# Fitting a minibinder to a pentapeptide repeat protein

A phenylalanine sits between small, uncharged residues and a cluster of charged ones on our target, a pentapeptide repeat protein from Xylanimonas. A 65-residue minibinder meets this surface with two helices joined by a loop. All structures and effects on binding here are computed predictions, not laboratory measurements.

Target: MDVMGEDWWARDLSDQQFDGARFVDADLSEATATGATFTDCTFRGVRFNASHWTDTAFTGCTFHRCTFFDARFERCKLVGSSFDDCTFDVLHVDGGNWSFVSLRRAPLERVEIVGARFREADLVGVKAAHAVLRGCDFSGAELLDADLTGADLTGSDLSALDPRHARLDGAIIDTTQAVALAESLGLVVHP

Starting binder: MITRSELKKLIRKEALELYKSYGFENKEHEGLSDEEKKEKEFDKEVDKLKELYNKLYEELQKLQK

A model of the two together, with the target as the first chain:
Amino acid sequence: MDVMGEDWWARDLSDQQFDGARFVDADLSEATATGATFTDCTFRGVRFNASHWTDTAFTGCTFHRCTFFDARFERCKLVGSSFDDCTFDVLHVDGGNWSFVSLRRAPLERVEIVGARFREADLVGVKAAHAVLRGCDFSGAELLDADLTGADLTGSDLSALDPRHARLDGAIIDTTQAVALAESLGLVVHP
Amino acid sequence: MITRSELKKLIRKEALELYKSYGFENKEHEGLSDEEKKEKEFDKEVDKLKELYNKLYEELQKLQK
């Protein structure tokens, strides 16, 4: 199925299933869905601005040159999806599973991501200065060269973060996370 | 020879295929308790996959000596 240059503005995609579909230059701005599934789909030059996705899956999907301005993902599953040359201004993510995603070098400075799983994610070089990344599971993630300057990381699993290879000036953490970072530096922490 | 970064990418690809085999996209057949159980089982299998690939990586590095 090919969706080429189509205007799906404000469309309700609830309960729909897309398998191997290709979206090119489509407008999904203000689209909404509950319980939709996208499996092995590709999205090139697609607008997701102000779209709202609930209990929806994007499994193994590829996003190239897509925009997510003010997009919202609630309890969504984005397992194994990849993002290249995308923008995410004012993105909101609440819960869900983003394990194994690639957001390599993504501009995440204006995101709010709370309670999401990013297990084993490729986050190399992400630009997340002042981002909100609360209560997230980053276990096994690659965070080499991440810019987390001033980011709110409270409650997140930072066991995979190497503080020698990420920018952390002004990042907000709790004491449990401070211990994890010290251990990443090779310190032995006594209770 | 394979690098650790290439190993990580391979693990991600295998984990994605394993994830698909669990059918998490099929909401008709899942209650909350059943989905939580499937996720825990998936997580355990990913851990086994990682252990296997890391062990193979270490053995391959020894063979280069």

Each round alters the baseline, meaning the best binder so far.

## Round 1

Problem: Binder loop residue N26 has no lasting target contact. Is predicted binding stronger or weaker with N26P?

Solution: Neither; about equal, so the baseline stays. P26 rests against target G35, T37 and T56, and binder K27 pairs with target D15. Losing the salt bridge from binder E35 to target K77 may offset these gains.

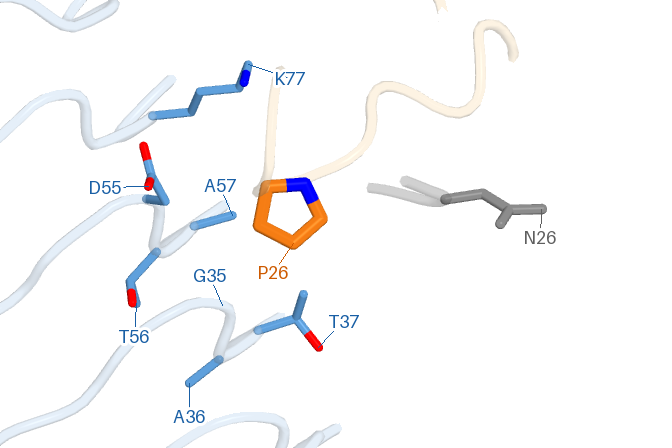
N26P near target G35, T37 and T56, with the old side chain gray, the new one orange and target residues blue. These views use one predicted model apiece and draw its polar contacts as dashes; the text follows the consensus of the predictions, so the two can differ.

## Round 2

Problem: Loop residue F24 only grazes target K77. Tell me what F24A does to predicted affinity.

Solution: It lowers it sharply. A24 has no stable target contact, and binder R12 leaves target D122. The contacts hardly explain so large a loss; perhaps the ring supports the binder's own fold.

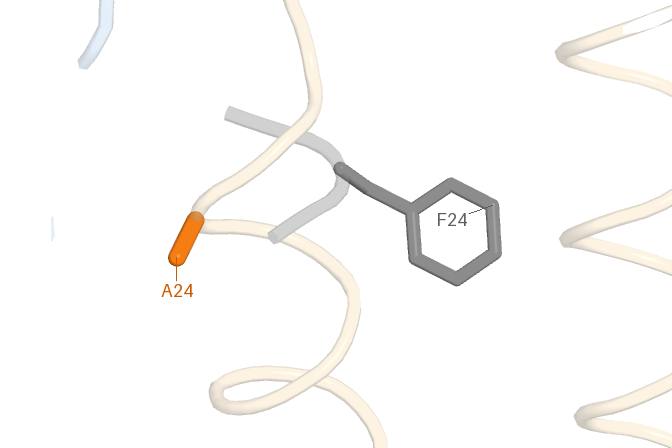
F24A, with the old binder overlaid on the new pose.

## Round 3

Problem: L16, in the first helix, lies against target G60, V79 and G80. How does L16Y change predicted affinity?

Solution: It lowers it. Tyrosine keeps those contacts and hydrogen-bonds to target D40 and the T59 backbone, but binder Y19 and K20 lose their packing against T59. The larger ring probably crowds its neighbours.

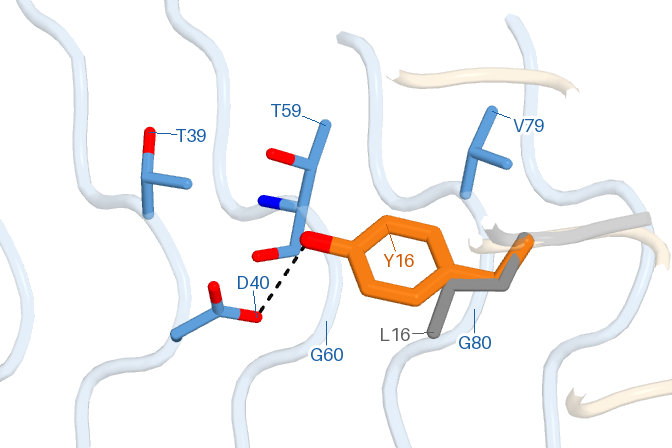
L16Y among target D40, T59, G60, V79 and G80.

## Round 4

Problem: R12, in the first helix, touches target F100 and D122, bonds to the E120 backbone and pairs with E142. Is modelled binding stronger or weaker with R12K?

Solution: Neither; about equal. Lysine instead touches target G80 and F100 and hydrogen-bonds to the F100 backbone, which may compensate for the lost bonds.

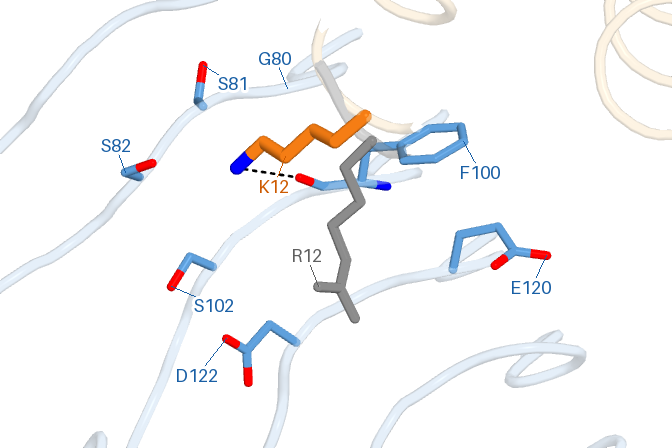
R12K near target G80, F100, E120 and D122.

## Round 5

Problem: In the first helix, A15 touches target F100, while L16 covers target G60, V79 and G80. Say what A15Q+L16K does to expected affinity.

Solution: It lowers it greatly, and the binder cannot be placed reliably. Crowding at binder position 15 or burying a charge at 16 could be responsible.

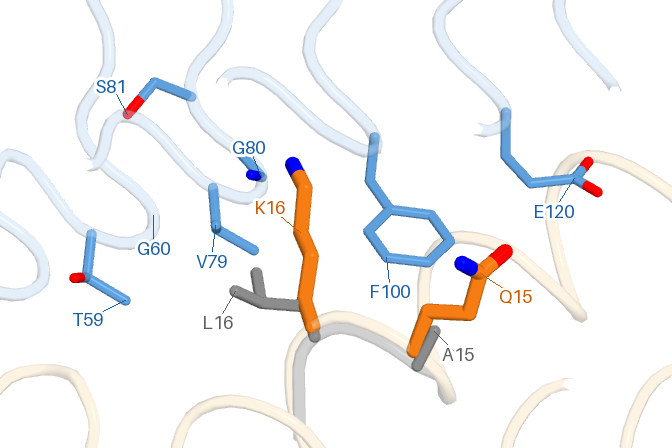
A15Q+L16K overlaid on the earlier pose, near target G60, V79, G80 and F100.

## Round 6

Problem: S5, in the first helix, brushes target E142, and E35, in the second, pairs with target K77. How does S5H+E35T change predicted affinity?

Solution: It raises it, making this the new baseline. H5 lies against target R104 and hydrogen-bonds to both R104 and E142, while T35 has no lasting partner. Histidine's longer reach may help, but neither substitution is tested alone.

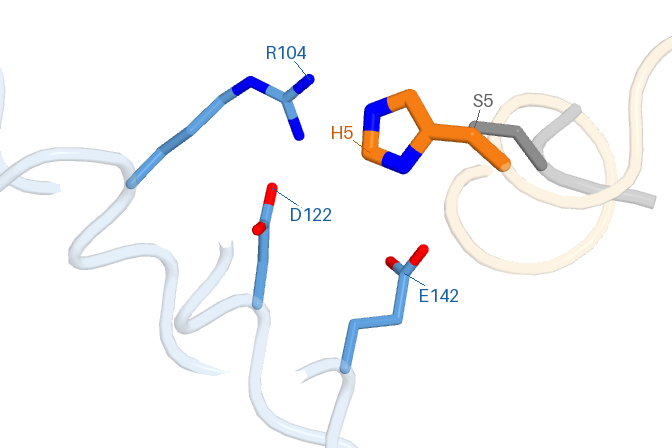
S5H near target R104, D122 and E142.

## Round 7

Problem: Loop residue N26 still lacks a regular target partner. On this baseline, is computed binding stronger or weaker with N26P?

Solution: Stronger, and the proline is carried forward. It touches target G35 and T56, the backbones of binder E25 and P26 hydrogen-bond to target K77, and binder K27 pairs with target D15. Proline probably steadies the loop. Unlike in round 1, there is no E35 salt bridge to forfeit, which may explain the difference.

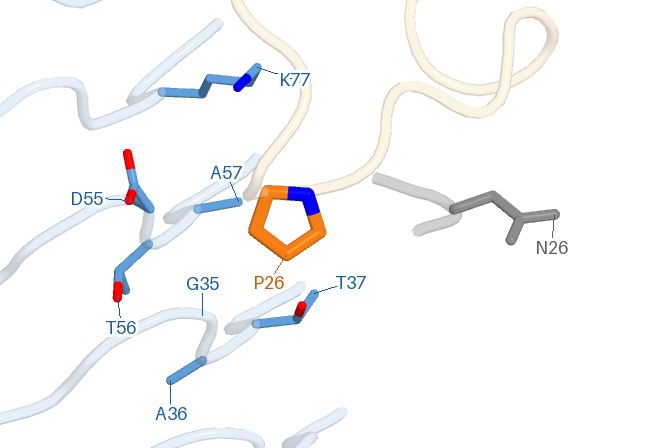
N26P near target G35, T56 and K77, with the old binder overlaid.

## Round 8

Problem: K8, in the first helix, pairs with target E120, bonds to the G140 backbone and touches E142. Binder loop residue G31 has no consistent contact. Tell me what K8R+G31T does to predicted affinity.

Solution: It lowers it. Arginine reproduces lysine's contacts, but binder H5, E28 and H29 lose hydrogen bonds to target E142, K77 and D55, respectively. The loop may need glycine's flexibility, though G31T is not isolated.

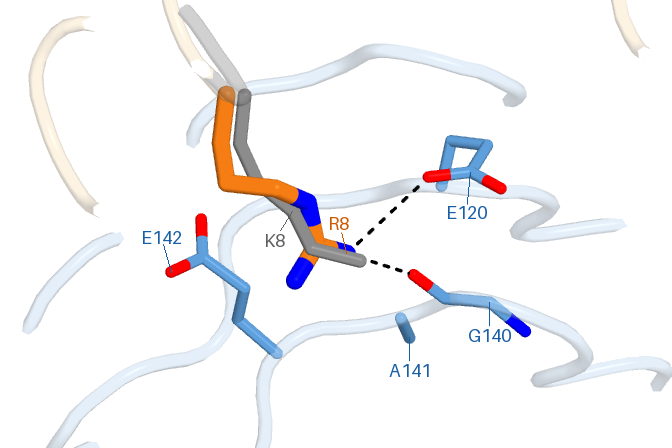
K8R beside target E120, G140 and E142.

## Round 9

Problem: Loop residue E25 hydrogen-bonds through its backbone to target K77. How does E25T change modelled affinity?

Solution: It leaves it about unchanged. Threonine keeps the bond, presumably because any similar backbone can supply it.

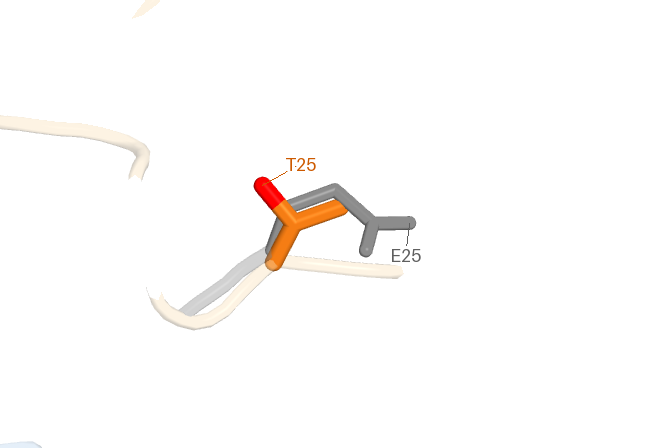
E25T in the binder.

## Round 10

Problem: Binder E25 has that same backbone bond, while Q64, ending the second helix, has no regular target contact. Is predicted binding stronger or weaker with E25T+Q64N?

Solution: Neither; about equal. The backbone bond survives and N64 remains unengaged. Binder E39 loses its salt bridge to target R117 at little apparent cost.

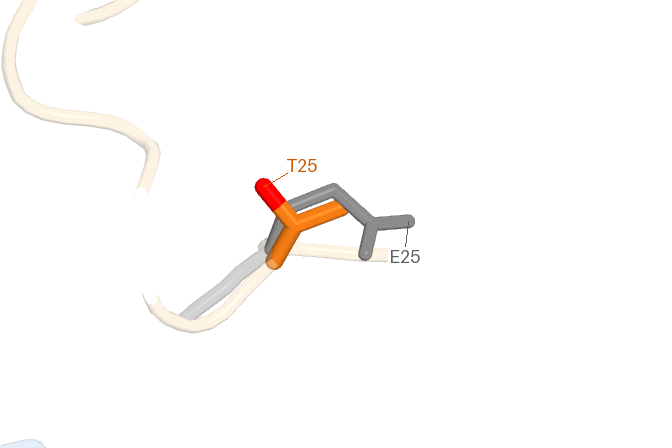
E25T within the E25T+Q64N variant.

## Round 11

Problem: In the baseline's second helix, E39 pairs with target R117. Say what E39K does to expected affinity.

Solution: It lowers it. Lysine puts a positive charge beside that arginine. Since round 10 tolerates losing the bridge, repulsion is the likelier cause.

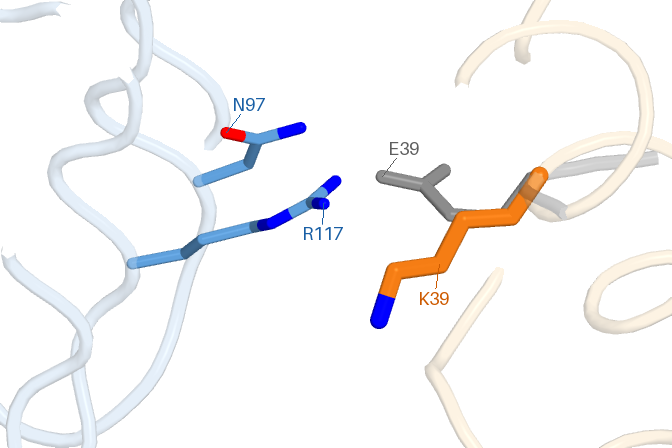
E39K near target N97 and R117.

## Round 12

Problem: D43, in the second helix, forms salt bridges with target R117 and R119, and its backbone bonds to R119. How does D43E change predicted affinity?

Solution: It leaves it roughly unchanged. Glutamate retains only the R119 bridge, suggesting that negative charge matters more here than exact geometry.

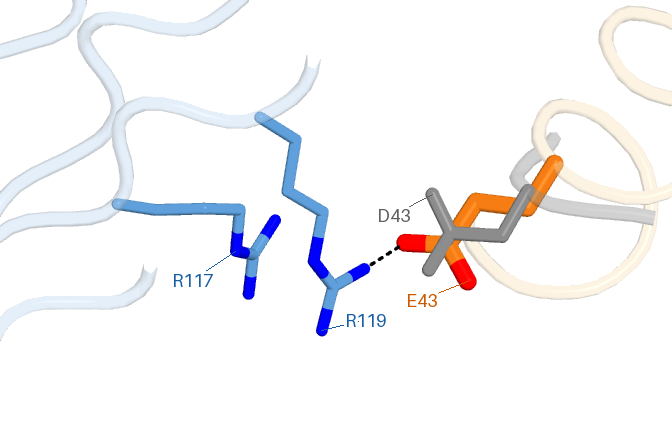
D43E beside target R117 and R119.

## Round 13

Problem: Binder R12 contacts target F100, E120, D122 and E142. Along the same helix, K20 pairs with target D40 and touches T59. Is modelled binding stronger or weaker with R12W+K20E?

Solution: Much weaker. Tryptophan keeps the packing but loses arginine's polar bonds, E20 faces the like-charged target D40, and binder H5 releases target R104 and E142. Both substitutions plausibly suit these acidic surroundings poorly, but their effects cannot be separated.

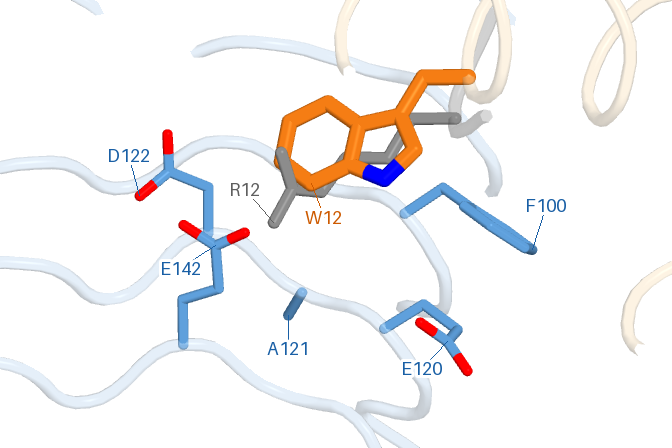
R12W among target F100, E120, D122 and E142.

## Round 14

Problem: Binder K8 contacts target E120, G140 and E142, while S33, in the second helix, has no lasting partner. Tell me what K8R+S33P does to predicted affinity.

Solution: It leaves it about unchanged. R8 keeps lysine's contacts and P33 adds none, while binder H5 and E39 lose some. This points tentatively to G31T as the trouble in round 8.

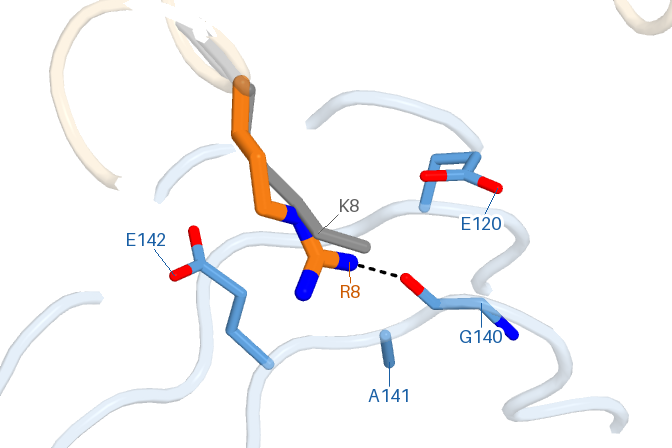
K8R near target E120, G140 and E142.

## Round 15

Problem: Binder K20 meets target D40 and T59, and loop residue E28 bonds through its backbone to target K77. How does K20L+E28K change computed affinity?

Solution: It lowers it. Leucine still touches T59 but cannot pair with D40, while K28 keeps the backbone bond. The missing salt bridge is a likely cause, consistent with round 13, although the loop's charge reversal may contribute.

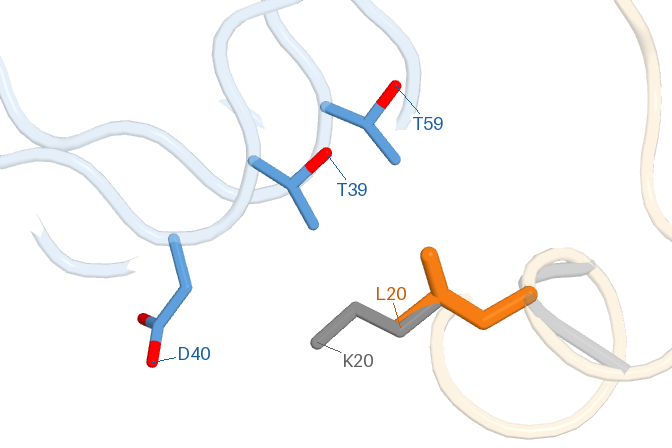
K20L beside target T39, D40 and T59.

## Round 16

Problem: A15, in the first helix, sits against target F100. Is predicted binding stronger or weaker with A15V?

Solution: Far weaker. Valine still touches the ring, but contacts shift elsewhere, and binder H5 loses target R104 and E142. A branched side chain probably unseats the helix, and round 5 also fits a shortage of room here.

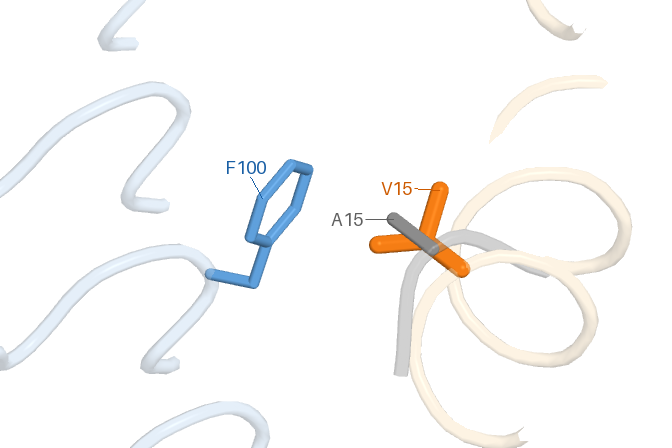
A15V beside target F100.

## Round 17

Problem: In the second helix, E39 pairs with target R117 and F42 leans on target F100. Say what E39D+F42Y does to expected affinity.

Solution: It lowers it steeply. The shorter D39 scarcely reaches R117, Y42 still meets F100, and binder H5 loses its bond to target E142. Because losing the E39 bridge is tolerated elsewhere, tyrosine's added hydroxyl is a suspect, though it is never tested alone.

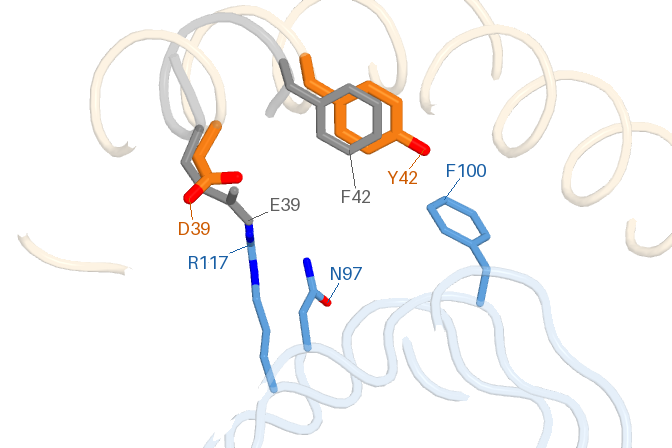
E39D+F42Y near target N97, F100 and R117.

## What this target wants

The best design carries S5H+E35T+N26P. It has a confidently modelled interface and is predicted to bind far better than the start.

Final binder: MITRHELKKLIRKEALELYKSYGFEPKEHEGLSDTEKKEKEFDKEVDKLKELYNKLYEELQKLQK

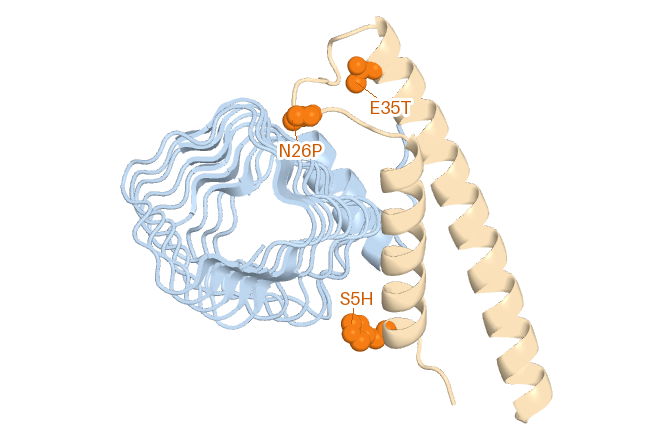
The final complex, with the target pale blue, the binder pale orange and substituted side chains as orange spheres.

The predictions favor a close fit around target F100, built from binder A15, F42 and V46, with a long positive side chain at 12. Beside these, binder L16 and Y19 cover the patch around target V79.

They also favor complementary charges: positive binder residues at 8 and 20 facing target E120 and D40, and acidic ones at 39, 43 and 47 facing target R117 and R119. At the binder's edges, they prefer H5 together with T35 and, in that setting, P26 in a loop whose backbone holds target K77.

In the binder, the predictions argue against extra bulk at 15 or 16, like charges across the interface, and stripping the ring from F24, however little of the target it touches.